The target is an Hpt domain-containing protein from Catenulispora, and Hpt domains are best known for relaying phosphoryl groups in bacterial two-component signalling. The structures discussed here were computed, and so were the verdicts on binding; nothing was measured.

Target sequence: MAREEPSEIGDEPVSRAHLSRMRAEVGDATLHRYAQAYLDLLPERLDRIGRAISAADAAEAERVIVDLQVSSRMLGTRRLAAALTELESSVHAGLLPSTVQFARVRTEARLVAEVVREAMDDGPRSHGPGP

The binder is a nanobody, a single antibody domain that reaches its target mainly through three loops, CDR1, CDR2 and CDR3. Its residues are numbered straight along the chain, not by an antibody scheme.

Starting binder sequence: QVQLVETGGGSVQAGDSLTLSCAASERTDSAYVLGWYRQVPGKEREPVAALILILGVTNYADSVEGRFTISRDNAKNTMYLRMSSLKPEDTAVYYCAALYFTSSGDFYFYWGQGTQVTVSS

Predicted structure:
């Protein structure tokens, strides 16, 4: 398969080109279901990472970080992936991640959630499911 | 590398049930999605049902929701589509598929050869 060049992390939290390719391959309904499940689990996954880091539970932190990395791949989230890789590397090396590293992960995850939610609502002012 | 083989297709009457099987040549534990697709001649292949393994959820096309059930037997490397209350509109070639990602983030499918389901009025 073609090799992805990491010469530059994309400017966008979620690659629109990646989402378009995925939608074409798995169908709109499947991608929508995936995105909904991803968004529903995201706050708990972030909380678990934070709790594991606070408890110095490296094994749990690494497990959840990897889960999030892997599940984020389907949505084309290169910036979040990079932030998670940095966090995972610190945990794997036995170092406590700085508050900045985890804050970056939370910031990127929030931006991913915003873009994903908007992209799956089929337009900026469609009715959507509401609060 | 993964080979998928569908079985269980056939001809039935409207209202009948069928169960399709998809045997995989090796474990599919690292697949992101295992799914069933169908195609009517002259039309695009469309998704029917999916096991979204990485997130532990299922999904169904609106047209089959409540009538079809996707399931998996890990020990046998086999996925199933249990189809009930079949309608003539369900007539199609049914394909099973497995979606994977490379480490670089590209994705690809393995597809089965398809099995015909024909539903008569």
């Amino acid at each position: 398969m073609a090799r992805e060049e990491p010469s530059e992390i994309g400017d966008e939290p979620v690659s629109r080109a990646h989402l378009s390719r995925m939608r074409a391959e798995v169908g709109d309904a499947t991608l929508h279901r995936y995105a909904q499940a991803y968004l529903d689990l995201l706050p708990e996954r972030l909380d678990r990472i934070g709790r594991a880091i606070s408890a110095a539970d490296a094994a749990e932190a690494e497990r959840v970080i990897v889960d999030l990395q892997v599940s984020s791949r389907m949505l084309g989230t290169r910036r979040l992936a990079a932030a998670l890789t940095e966090l995972e590397s610190s945990v794997h090396a036995g170092l406590l991640p700085s508050t900045v590293q985890f804050a970056r992960v939370r910031t990127e995850a929030r931006l991913v959630a915003e873009v994903v939610r908007e992209a799956m609502d089929d337009g900026p002012r469609s009715h959507g499911p509401g609060p | 590398q993964v080979q998928l083989v569908e079985t269980g297709g056939g001809s039935v009457q409207a209202g009948d049930s069928l169960t399709l099987s998809c045997a995989a040549s090796e474990r599919t534990d690292s697949a992101y999605v295992l799914g069933w697709y169908r195609q009517v001649p002259g039309k695009e292949r469309e998704p029917v049902a999916a096991l979204i393994l990485i997130l532990g959820v299922t999904n169904y096309a609106d047209s089959v929701e409540g009538r079809f059930t996707i399931s998996r037997d890990n020990a046998k490397n086999t996925m199933y589509l249990r189809m009930s209350s079949l309608k003539p509109e369900d007539t199609a070639v049914y394909y099973c598929a497995a979606l994977y990602f490379t480490s670089s983030g590209d994705f690809y499918f393995y597809w089965g050869q398809g099995t015909q389901v024909t539903v008569s009025s």

The site is a helical surface with two characters. One part is greasy, with M22, V26, A29, A37, L41, V70 and M74 among its residues, and Y34 and Y38 adding aromatic rings. The other is charged: R21, R33, R73 and R78 are positive, E25 negative. In the starting model, CDR1 placed Y32 against V70, R73 and M74, with side-chain hydrogen bonds to R73 and to the backbone of V70. CDR2 laid I52, I54 and L55 around Y34, and CDR3 brought F101 to M22, R73 and M74, and F107 to R21, M22 and E25. Each trial below changed the working design, meaning the best binder so far, and was compared with it.

Trial 1 tested F107D, in CDR3. The binder was predicted to be much looser than the working design, which stayed as it was. F107 had rested its ring on the target's R21, M22 and E25; with D107 the modelling found no binding arrangement it could trust. A likely reason is that a small, negatively charged side chain gave M22 little to pack against and sat poorly near the like charge of E25.

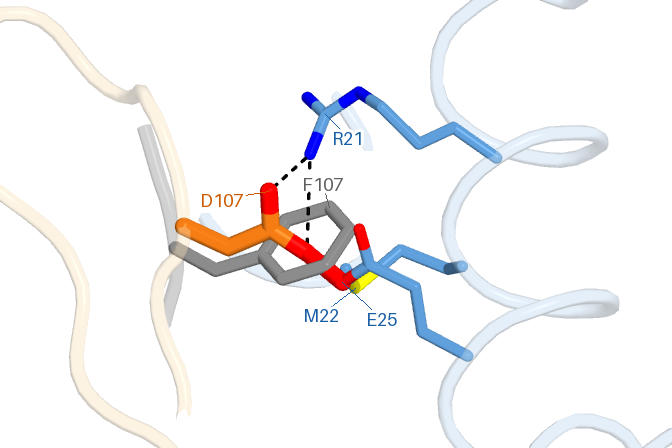
Close-up of F107D, with the old side chain in gray, the new one in orange and the target's R21, M22 and E25 in blue. Only one of the repeated predictions is pictured each time, with dashes for its possible hydrogen bonds; the text goes by what most predictions agree on, which may be fewer bonds.

Trial 2 combined two CDR3 replacements, F101P and F107Y. The call for the pair was predicted binding sharply down, so neither was kept. F101 had covered M22, R73 and M74 on the target, and F107 had covered R21, M22 and E25. Neither new residue was placed with confidence. P101 offered no aromatic ring, which may have cost contact, but a paired trial cannot by itself say which replacement did the harm.

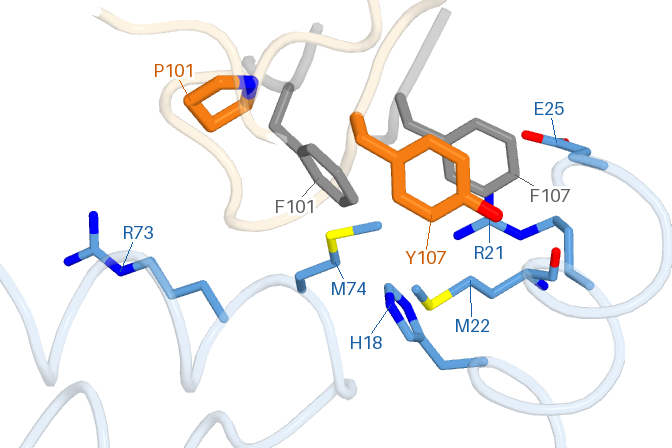
Close-up of F107Y and F101P beside the target's H18, R21, M22, E25, R73 and M74.

Trial 3 also paired two CDR3 replacements, L99I and F101Q. With them, predicted binding came out far weaker than for the working design, which was left unchanged. L99 had made only slight contact with the target's M22, V26 and M74, whereas F101 packed firmly on M22, R73 and M74. The model lost its confident pose. Swapping a greasy ring for polar Q101 is the more obvious suspect, though the two effects were not separated.

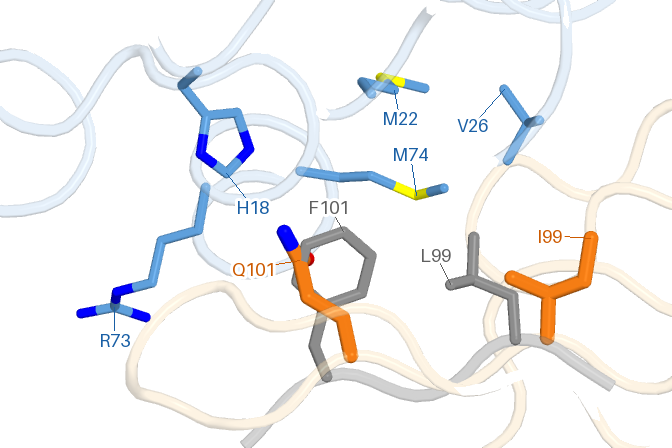
Close-up of F101Q and L99I beside the target's H18, M22, V26, R73 and M74.

Trial 4 moved to CDR1 with Y32Q. Once it was introduced, the binder became a much weaker one by prediction, and the replacement was dropped. Y32 had done two jobs: its ring packed on the target's V70, R73 and M74, and its side chain hydrogen-bonded to R73 and to the backbone of V70. No reliable pose was found for Q32. Glutamine can still form hydrogen bonds, so the missing ring is a reasonable explanation.

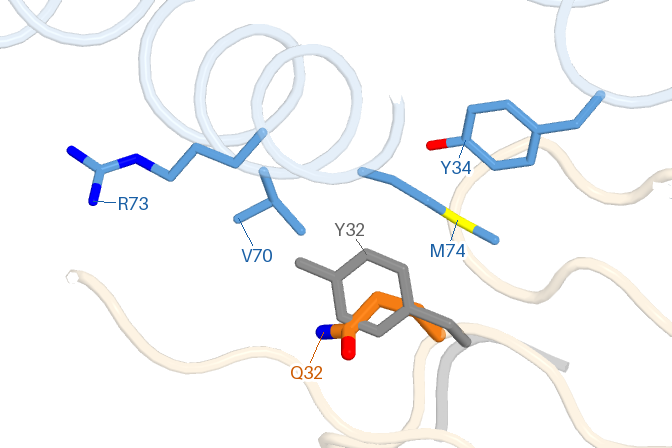
Close-up of Y32Q beside the target's Y34, V70, R73 and M74.

Trial 5 returned to CDR3 with F107N. The binder was again predicted to be much looser than the working design, and N107 was not carried forward. The aromatic contact with the target's R21, M22 and E25 gave way to an arrangement the modelling could not settle. N107 is uncharged, so charge repulsion cannot be the whole story at this position; the loss of a large ring fits both D107 and N107.

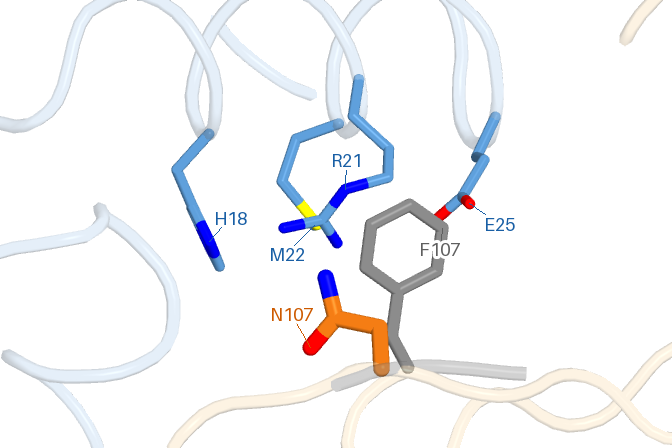
Close-up of F107N beside the target's H18, R21, M22 and E25.

Trial 6 tested Y32F, which kept the CDR1 ring and removed only its hydroxyl. The call was predicted binding sharply down, and Y32 stayed. Phenylalanine could in principle still pack on V70, R73 and M74, but it could not make the side-chain hydrogen bonds to R73 and the V70 backbone. Those lost bonds probably mattered. Read with Y32Q, the result suggests that this spot needs both ring and hydroxyl.

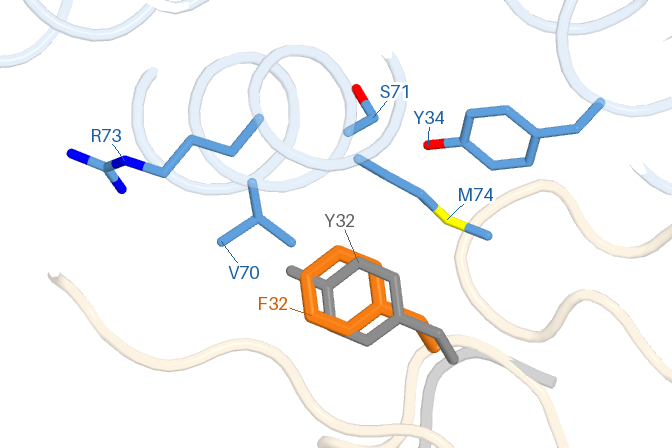
Close-up of Y32F beside the target's Y34, V70, S71, R73 and M74.

Trial 7 tested F107Y by itself. With it, predicted binding came out far stronger than for the working design, and Y107 was carried forward. The residue still packed on the target's M22 and E25 and gained a hydrogen bond to E25, while its contact with R21 dropped out. Elsewhere in CDR3, L99 now packed on M74. The likely benefit is a ring that also carries a polar group beside a charged residue. The result also clarifies trial 2: since F107Y helped alone on the same background, adding F101P to it was what did the damage there.

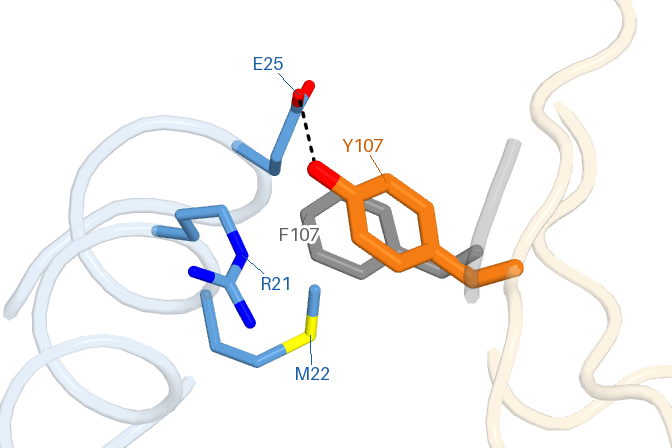
Close-up of F107Y beside the target's R21, M22 and E25.

Trial 8 combined Y107L and F109M, both in CDR3. Once they were introduced, the binder became a much weaker one by prediction, and both were dropped. Y107 had packed on M22 and hydrogen-bonded to E25, and F109 had packed on E25 alone. Neither new side chain was confidently placed. Leucine is greasy but has neither a ring nor a hydrogen-bonding group, a plausible cause of the loss, although F109M may have contributed.

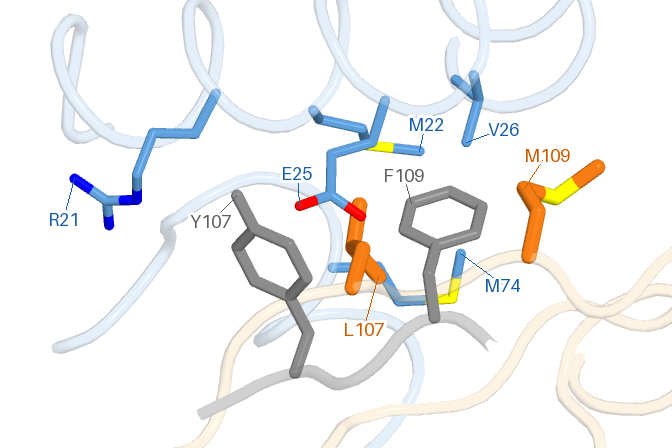
Close-up of Y107L and F109M beside the target's R21, M22, E25, V26 and M74.

Trial 9 turned to CDR2 with L55F. The binder was predicted to be tighter than the working design, a clear gain though not a dramatic one, and F55 was carried forward. L55 had packed on the target's Y34, A37 and Y38; F55 kept all three and added L41 and S71. Nearby, V57 lost its contact with A37. The broader ring probably covered more of this largely greasy patch.

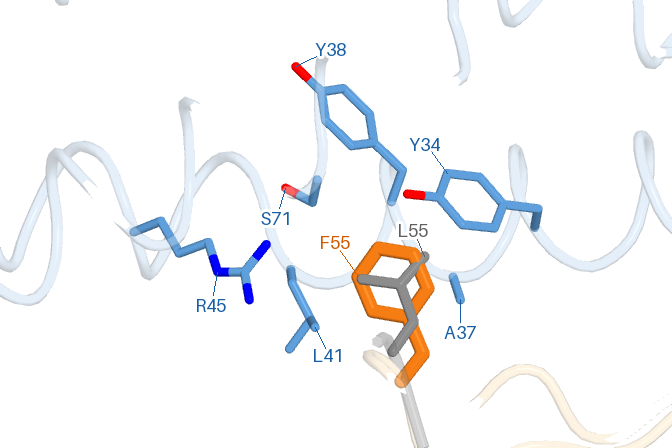
Close-up of L55F beside the target's Y34, A37, Y38, L41, R45 and S71.

Trial 10 paired F101Y with S104P, both in CDR3. The call was predicted binding sharply down, and the working design kept F101 and S104. F101 had packed on the target's M22, R73 and M74, while S104 only grazed R78. Neither replacement had a trustworthy pose. The contacts alone do not show which one was responsible.

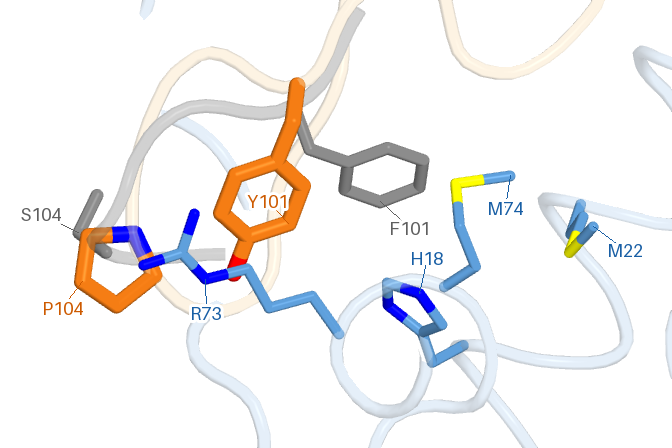
Close-up of F101Y and S104P beside the target's H18, M22, R73 and M74.

Trial 11 tested F101Y without its partner. Predicted binding still came out far weaker than for the working design, so F101 stayed. This time the pose was clear: Y101 kept its packing on the target's M22, R73 and M74 and even gained a hydrogen bond to H18. The contacts therefore do not explain the loss. The lesson is a caution, since an added hydrogen bond in a model does not guarantee better predicted binding. F101Y was harmful alone, and the effect of S104P remains unknown.

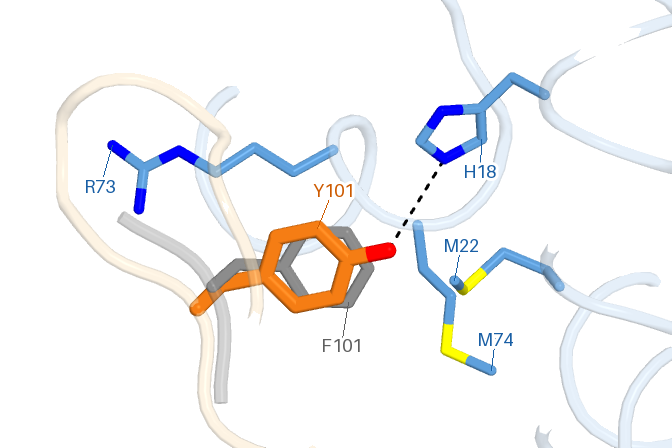
Close-up of F101Y beside the target's H18, M22, R73 and M74.

Trial 12 combined I54V, in CDR2, with F109M, in CDR3. Once both were introduced, the binder became a tighter one by prediction, again by a clear margin, and both were carried forward. V54 kept the packing of I54 on the target's Y34 and S71, whereas M109 hardly met E25, on which F109 had packed. These contacts show no obvious source for the gain, and the two replacements cannot be credited separately.

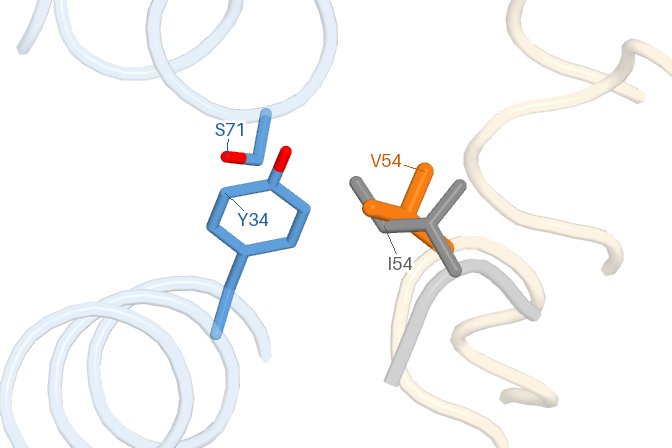
Close-up of I54V beside the target's Y34 and S71.

Trial 13 tested T102S in CDR3. The binder was predicted to be about on par with the working design, which therefore kept T102. Both side chains made only marginal contact with the target's R73. In CDR2, N59 lost a hydrogen bond to T30, with no visible penalty. Serine is only slightly smaller than threonine, so a small effect at the edge of the interface is unsurprising.

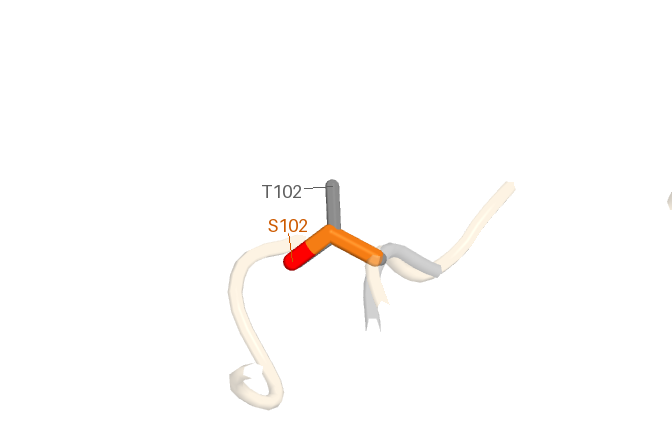
Close-up of T102S, where no target residue is close enough to be drawn.

Trial 14 tested S103R, also in CDR3. The call was predicted binding essentially flat, and S103 was retained. S103 had only skimmed the target's R73; the longer R103 packed on it. Two positive charges side by side may have cancelled whatever the extra contact offered.

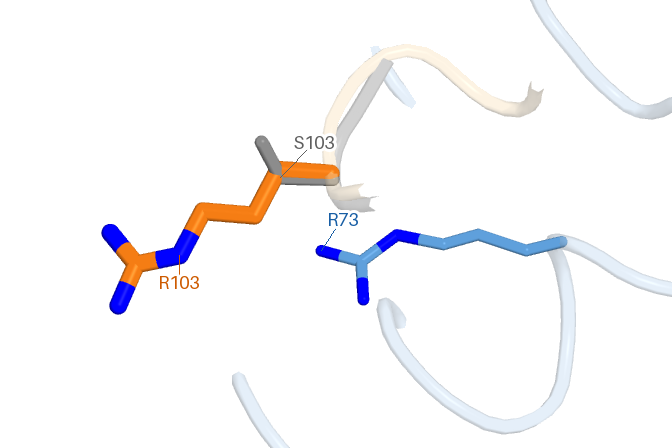
Close-up of S103R beside the target's R73.

Trial 15 combined F55T, in CDR2, with Y107N, in CDR3. With them, predicted binding came out far weaker than for the working design, and both were dropped. F55 had packed on the target's Y34, A37, Y38, L41 and S71, and Y107 had packed on M22 and E25 with a hydrogen bond to E25. No dependable pose remained. Two aromatic rings were lost at once, a likely cause, but their shares cannot be divided.

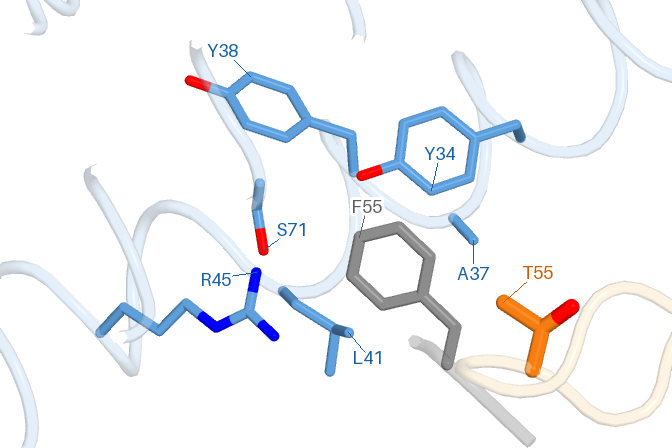
Close-up of F55T beside the target's Y34, A37, Y38, L41, R45 and S71.

Trial 16 tested G105A in CDR3. Once it was introduced, the binder became neither tighter nor weaker by prediction, and G105 was kept. G105 had lightly touched the target's H18; A105 packed on R73 instead. Meanwhile F101 lost its contact with H18, and N59 its hydrogen bond to T30. These gains and losses may simply have balanced.

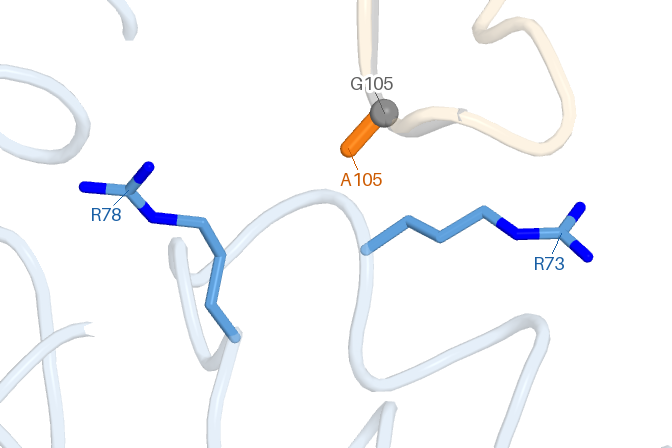
Close-up of G105A beside the target's R73 and R78.

The best design overall was the one reached in trial 12, carrying F107Y, L55F, I54V and F109M. It was predicted to bind far better than the starting binder, with a confidently modelled interface.

Final binder sequence: QVQLVETGGGSVQAGDSLTLSCAASERTDSAYVLGWYRQVPGKEREPVAALILVFGVTNYADSVEGRFTISRDNAKNTMYLRMSSLKPEDTAVYYCAALYFTSSGDYYMYWGQGTQVTVSS

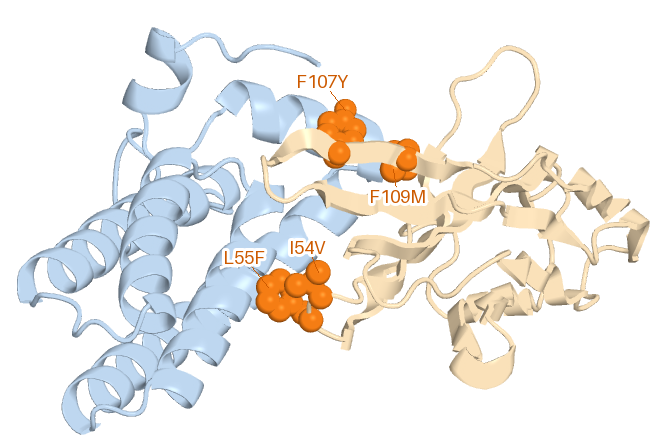
The whole final complex, with the target in pale blue, the binder in pale orange and the side chains that differ from the start as orange spheres.

Taken together, the predictions favor a binder that sets aromatic side chains into the greasy parts of this surface and adds polar groups only where they are tolerated. At 32, they favor tyrosine, since losing either its ring or its hydroxyl was costly. At 107, they favor tyrosine again, packed on M22 and hydrogen-bonded to E25; phenylalanine was weaker, and aspartate and asparagine were each harmful alone. Leucine there also looks unwise, though it was tried only alongside F109M. At 101, they favor phenylalanine against M22, R73 and M74. Tyrosine failed alone, proline failed when added to Y107, and glutamine is doubtful because it came with L99I.

At 55, a large greasy ring suits Y34, A37, Y38 and L41; threonine is suspect but was never tested alone. Valine at 54 and methionine at 109 are favored only as a pair. Positions 102, 103 and 105, at the rim near R73 and H18, changed little in the predictions, so they look like poor places to seek large gains. Above all, the predictions advise against giving up the rings at 32, 101 and 107, and against judging a replacement by its count of hydrogen bonds alone.